The target is a DUF448 domain-containing protein from the Terrabacteria group.

Target sequence: MDEQKIIRKCTACSKELSRDKLIKITVNNQKEVEIMPDSKFFGRSAYICKDIDCIEKAFKKGRIFKILKIKQDETLKEKIRAVLEN

Starting binder sequence: QNFFKRRTKAELKERMLEIENEKDDKTEKLIDKLEKLEEEQEEEGGGGEEAKEEEEEIDRQIYKIYEQYQPIMDEVLEELEEVEKLESQ

The two are predicted to dock like this:
Amino acid sequence: MDEQKIIRKCTACSKELSRDKLIKITVNNQKEVEIMPDSKFFGRSAYICKDIDCIEKAFKKGRIFKILKIKQDETLKEKIRAVLEN
Amino acid sequence: QNFFKRRTKAELKERMLEIENEKDDKTEKLIDKLEKLEEEQEEEGGGGEEAKEEEEEIDRQIYKIYEQYQPIMDEVLEELEEVEKLESQ
């Protein structure tokens, strides 16, 4: 219980926020991608603010795909945007 | 194995967060370097060969960190799945 806070950096705006205010995207060793993954899904992660402007910026020129080392996938942005509706 | 009486679901989830946080702490500087390389490539209009080689080296370092933490997380996940199975019956 010594987790004062876990601070992570948004890959789009570089703002440092509590992890619970960010959308986590994780890629495993088999290049499978999950958004807001359960702890069972472990791998390379990137964080984006829960904000439409940051989501759009992260996908500009394919930046998120380069950071995560995955192929471009047009459905990924829509899946991430869906997190804002929950 | 039915040794979950030593650790609760909440304790296991806390440990999983600790493992994830340690992994992310170690990779944070490497990811920051990737972001800075992206900024430089945008200014130059893309694809410097030195930048691509640096990205690949950073990627290798990040994957080495994942390989270090994966078996530690797998052990905790196995225990958590057993606890959750018993609760859902």

All structures and outcomes described here are computational predictions, and none has been checked by experiment.

## Round 1: Position 42

Methionine in place of the binder's Glu42 is predicted to leave binding unchanged. On the first helix, the glutamate only grazes the target's Lys61, whereas methionine rests against it. The closer fit brings no clear benefit, and Glu42 stays.

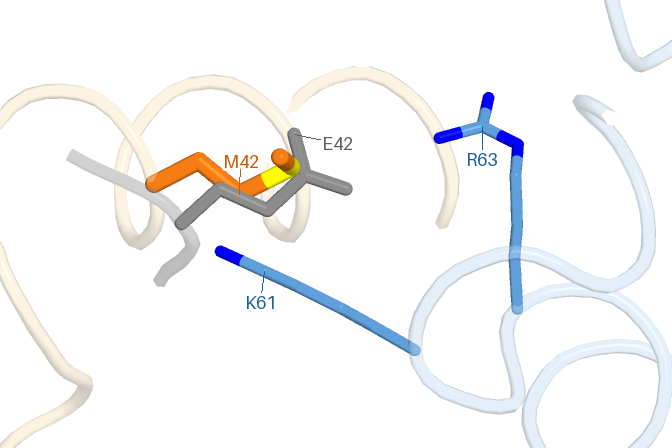
Methionine (orange) in place of Glu42 (gray), with the target's Lys61 and Arg63 in blue. Here and below, any dashes link polar atoms that lie close in one sampled model; only those that persist from model to model count as bonds in the text.

## Round 2: Position 70

Leucine in place of Gln70, on the binder's second helix, is expected neither to help nor to hurt. Both side chains lie against Phe42 in a target loop, so this contact apparently accepts polar and nonpolar partners. Gln70 is retained.

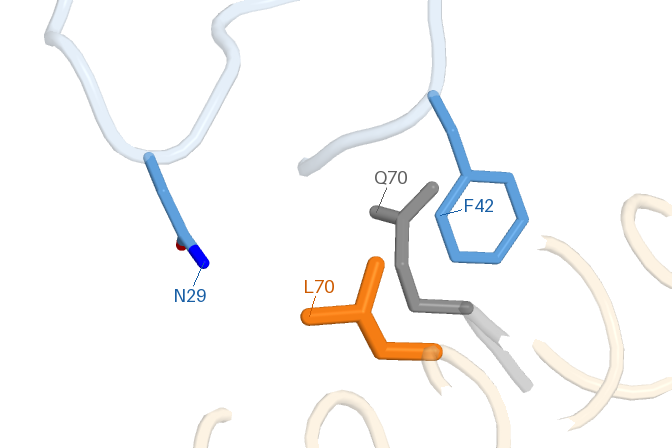
Leucine in place of Gln70, with the target's Asn29 and Phe42.

## Round 3: Position 77

Isoleucine in place of the binder's Leu77 is predicted to be tolerated, without gain. The two isomers both meet the target's Lys40, and moving the branch point seems to matter little. The design keeps leucine.

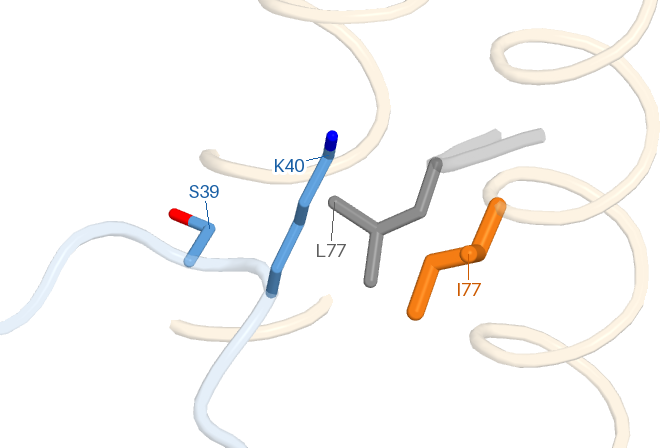
Isoleucine in place of Leu77, with the target's Ser39 and Lys40.

## Round 4: Positions 38 and 59

Lysine in place of Glu38 and glutamate in place of Asp59 together leave the binder's predicted binding about the same. Reversing the charge at 38 removes a salt bridge to the target's Lys66. The longer acid at 59 keeps its bridge to the target's Arg44 and adds one to Lys69. Loss and gain may cancel, and neither substitution is kept.

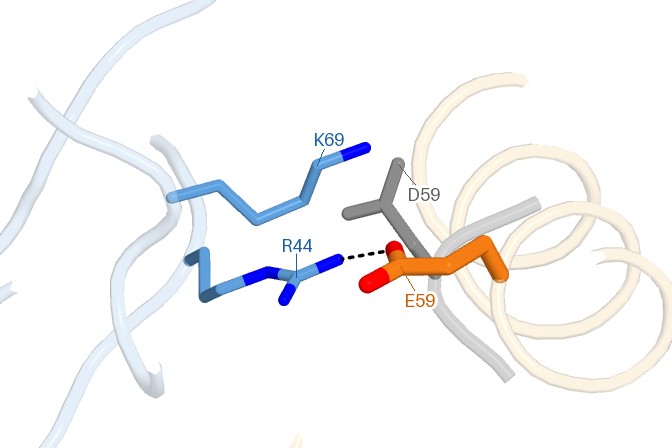
Glutamate in place of Asp59, with the target's Arg44 and Lys69.

## Round 5: Position 42

With tyrosine in place of the binder's Glu42, no real change in binding is predicted. The ring finds no lasting partner, but it replaces only a glancing contact with the target's Lys61. The substitution is set aside.

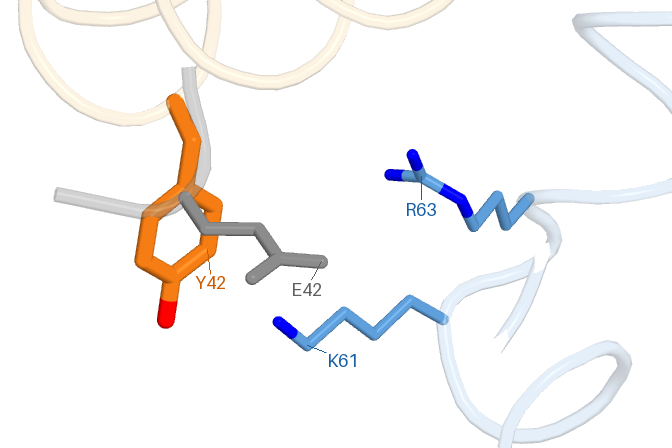
Tyrosine in place of Glu42, with the target's Lys61 and Arg63.

## Round 6: Position 14

Methionine in place of the binder's Glu14 is predicted to be neutral. It gives up a hydrogen bond to the backbone of the target's Met1 but also removes a negative charge near the target's Glu3, perhaps an even trade. The starting sequence remains the best design so far.

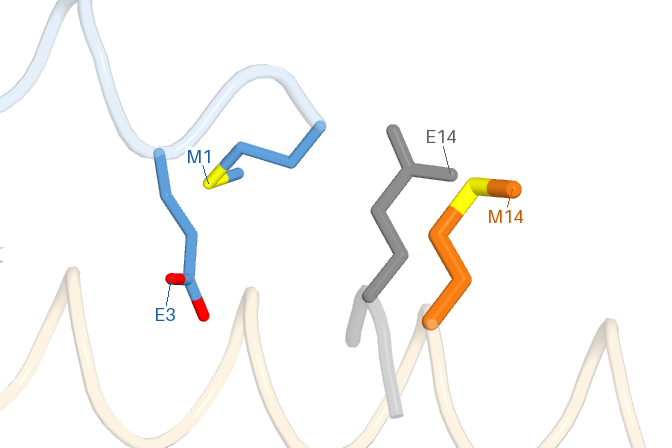
Methionine in place of Glu14, with the target's Met1 and Glu3.

## Round 7: Position 35

Valine in place of the binder's Glu35 is predicted to improve binding greatly. On the target, the glutamate forms a salt bridge with Lys9, hydrogen-bonds to Thr11 and presses against Thr11 and Ile67. Valine instead leans on Arg63. Farther along the first helix, the binder's Glu38 switches its salt bridge from the target's Lys66 to Arg63, and its Glu42 pairs with Lys61.

A likely explanation is that a carboxylate is costly to bury beside a nonpolar residue such as Ile67, while a compact hydrophobic group lets the helix settle. The Val35 variant becomes the best design so far.

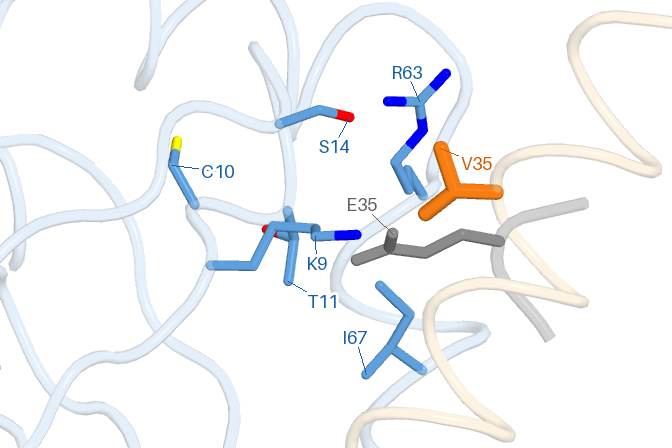
Valine in place of Glu35, with target residues including Lys9, Thr11, Arg63 and Ile67.

## Round 8: Positions 28 and 69

Valine in place of Glu28, combined with leucine in place of Tyr69, is predicted to be severely damaging. Beforehand, the binder's Glu28 lies along the target's Arg8 and hydrogen-bonds to the backbone of Lys9, while its Tyr69 touches the target's Phe42. The variant cannot be placed reliably on the target, so its contacts are unknown. Either substitution could be responsible, and both are dropped.

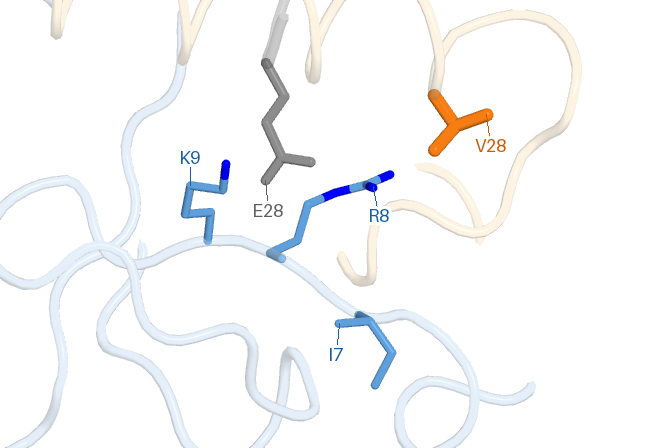
Valine in place of Glu28, overlaid on the earlier design's pose, with the target's Ile7, Arg8 and Lys9.

## Round 9: Position 17

Histidine in place of the binder's Leu17 is expected to hurt binding. Leucine only brushes the target's Arg19, and histidine only brushes Ser39, so local contacts explain little. Farther away, the binder's Val35 and Glu38 lose their links to the target's Arg63, and its Glu42 loses the bridge to Lys61, suggesting a shifted helix. Leu17 stays.

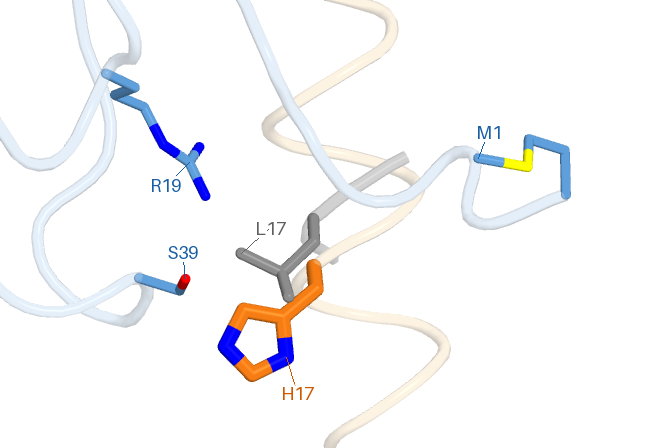
Histidine in place of Leu17, with the target's Met1, Arg19 and Ser39.

## Round 10: Positions 38 and 73

Aspartate in place of Glu38 and glutamine in place of Met73 are predicted to be tolerated together in the binder. The shorter acid still pairs with the target's Arg63 and also engages Lys66. Glutamine takes over methionine's contact with the target's Phe42. Both roles are preserved, but with no overall gain the pair is not adopted.

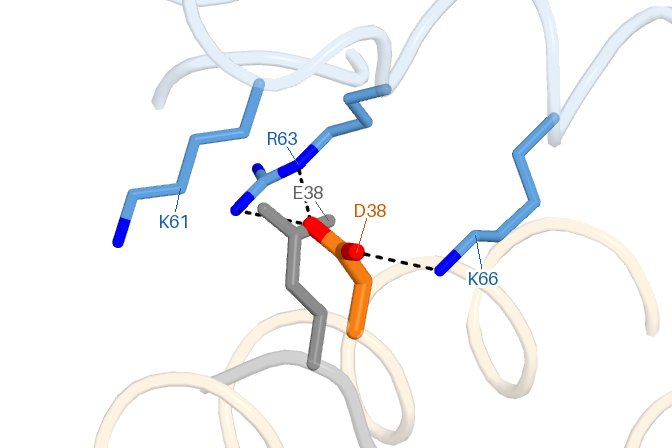
Aspartate in place of Glu38, with the target's Lys61, Arg63 and Lys66.

## Round 11: Positions 14 and 23

Methionine in place of Glu14, with histidine in place of Lys23, makes little difference to the binder's predicted binding. Methionine meets the target's Met1, where glutamate now has no stable contact. Histidine sits against the target's Phe42 and Gly43 but lacks lysine's hydrogen bond to the Gly43 backbone. Neither is carried forward.

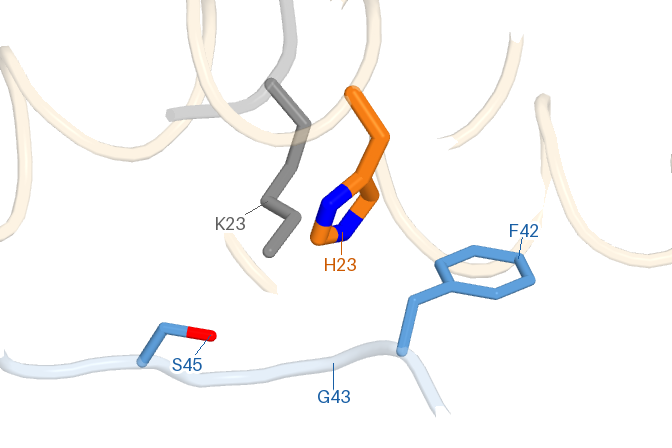
Histidine in place of Lys23, with the target's Phe42, Gly43 and Ser45.

## Round 12: Position 39

Tyrosine in place of the binder's Glu39 is predicted to destabilize the complex. Neither side chain does more than skim the target's Arg63, but the binder's Val35, Glu38 and Glu42 lose the same interactions as in round 9. A bulky, uncharged ring may disturb this basic patch of the target. Glu39 is retained.

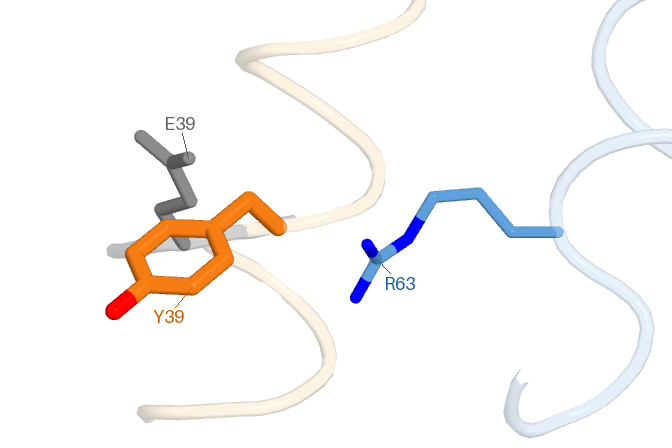
Tyrosine in place of Glu39, with the target's Arg63.

## Round 13: Position 28

Isoleucine in place of the binder's Glu28 is predicted to impair binding sharply. It still touches the target's Arg8 but cannot make the side-chain hydrogen bond to the Lys9 backbone, and contacts around the target's Arg63 rearrange. Exposed backbone here probably needs a polar partner. Valine has the same limitation, which could account for round 8. The substitution is discarded.

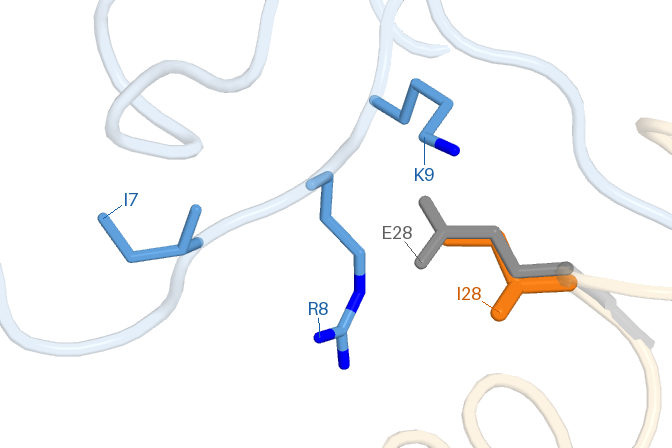
Isoleucine in place of Glu28, with the target's Ile7, Arg8 and Lys9.

## Round 14: Positions 24 and 59

Threonine in place of Asp24 and glutamate in place of Asp59 are together expected to hurt the binder's affinity. Threonine stays beside the target's Arg8 but loses aspartate's hydrogen bond to Tyr47. Glu59 keeps the bridge to the target's Arg44 but leaves Lys69. Since Glu59 is part of a neutral pair in round 4, position 24 is the likelier cause, though it is not tested alone. Both aspartates stay.

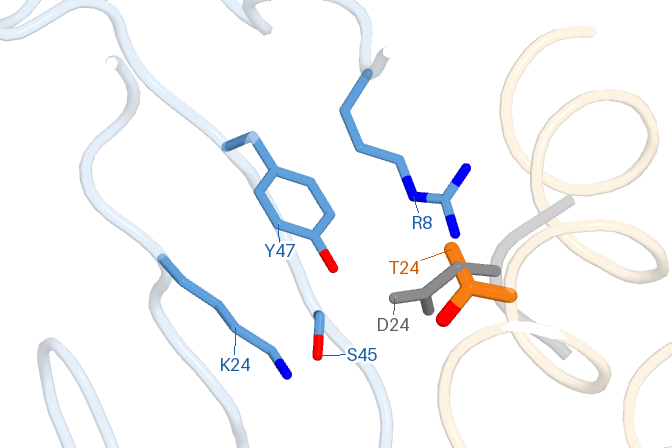
Threonine in place of Asp24, with the target's Arg8, Lys24, Ser45 and Tyr47.

## Round 15: Positions 28 and 66

Arginine in place of Glu28, together with glutamate in place of Tyr66, is predicted to stabilize the complex. The binder's Arg28 gives up the hydrogen bond to the target's Lys9 but forms one to the Ser45 backbone and lies against Arg8 and Tyr47, despite sharing Arg8's charge. On the second helix, Glu66 trades tyrosine's contact with the target's Gly43 for a salt bridge to Arg44.

Position 28 thus appears to suit a long polar side chain of either charge that can reach the target's backbone. The gain cannot be assigned to one substitution, and both join Val35 in the best design so far.

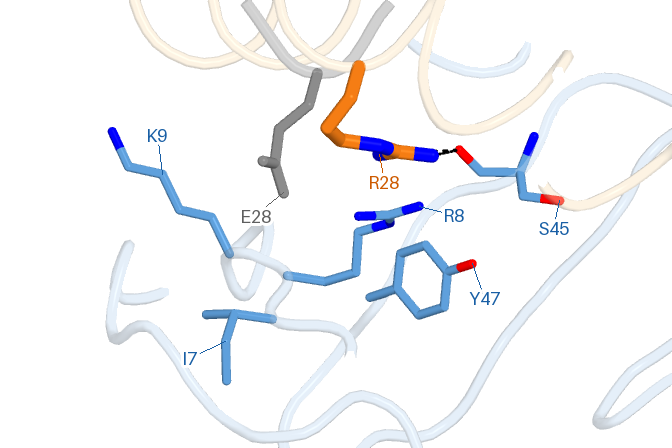
Arginine in place of Glu28, with target residues including Arg8, Lys9, Ser45 and Tyr47.

## Round 16: Position 17

This time, histidine in place of the binder's Leu17 is predicted to be tolerated. Leucine has no persistent target contact in this design, while histidine rests on the target's Ser39. The contrast with round 9 suggests that a peripheral substitution's effect depends on the rest of the interface. With nothing gained, leucine remains.

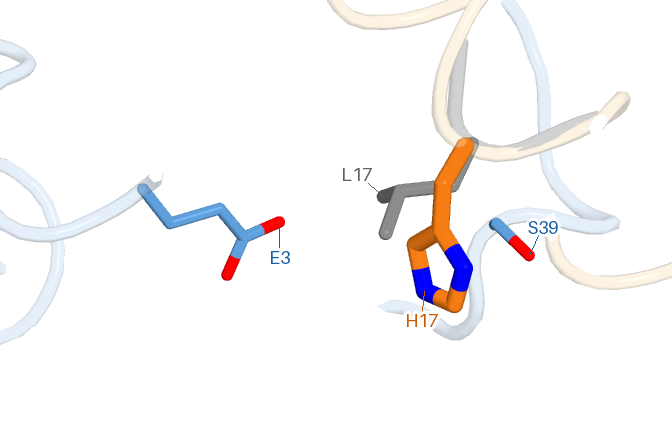
Histidine in place of Leu17, with the target's Glu3 and Ser39.

## Round 17: Positions 62 and 70

Methionine in place of Ile62 and phenylalanine in place of Gln70 leave the binder's predicted binding essentially level. Methionine keeps isoleucine's contact with the target's Arg44, and phenylalanine extends beyond the target's Phe42 to Asn29 and Gly43. However, the binder's Arg28 loses its hydrogen bond to the target's Ser45, possibly offsetting the broader contact. Neither substitution is kept.

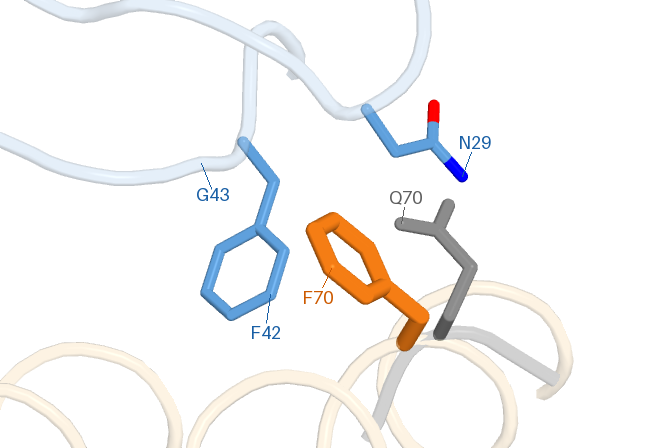
Phenylalanine in place of Gln70, with the target's Asn29, Phe42 and Gly43.

## What the target asks of a binder

The best design overall comes from round 15 and carries Arg28, Val35 and Glu66. It is predicted to bind far better than the starting design, with a confidently modelled interface.

Final binder sequence: QNFFKRRTKAELKERMLEIENEKDDKTRKLIDKLVKLEEEQEEEGGGGEEAKEEEEEIDRQIYKIEEQYQPIMDEVLEELEEVEKLESQ

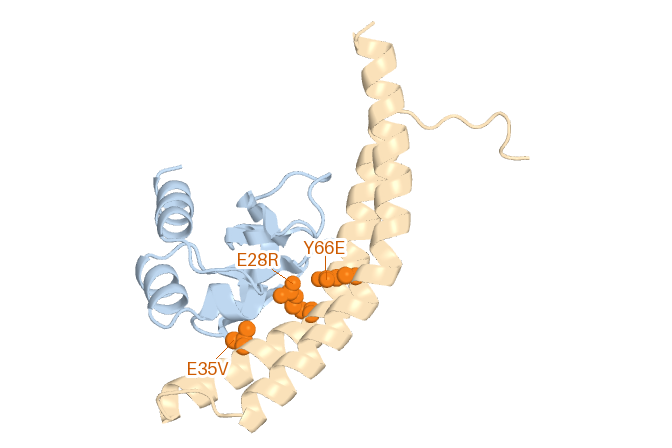
The final complex, with the target in pale blue, the binder in pale orange and the side chains that differ from the start as orange spheres.

The predictions favor a small hydrophobic side chain at binder position 35, which in the final design lies against the target's Thr11 and Ile67. At 28 they favor a long polar residue that can hydrogen-bond to the target's backbone, with arginine doing best when accompanied by Glu66.

Acidic binder residues complement the target's many positive charges. Glu20 pairs with the target's Lys24, Asp24 and Asp25 with Arg8, Glu38 with Lys66, Glu42 with Arg63, and Asp59 and Glu66 with Arg44. The target's Phe42 is surrounded by binder residues 19, 20, 23, 69, 70 and 73, where added bulk or hydrophobicity at 70 brings no predicted gain.

The predictions argue against glutamate at binder position 35, branched nonpolar residues at 28, tyrosine at 39 and, less certainly, giving up the hydrogen bond from the binder's Asp24 to the target's Tyr47.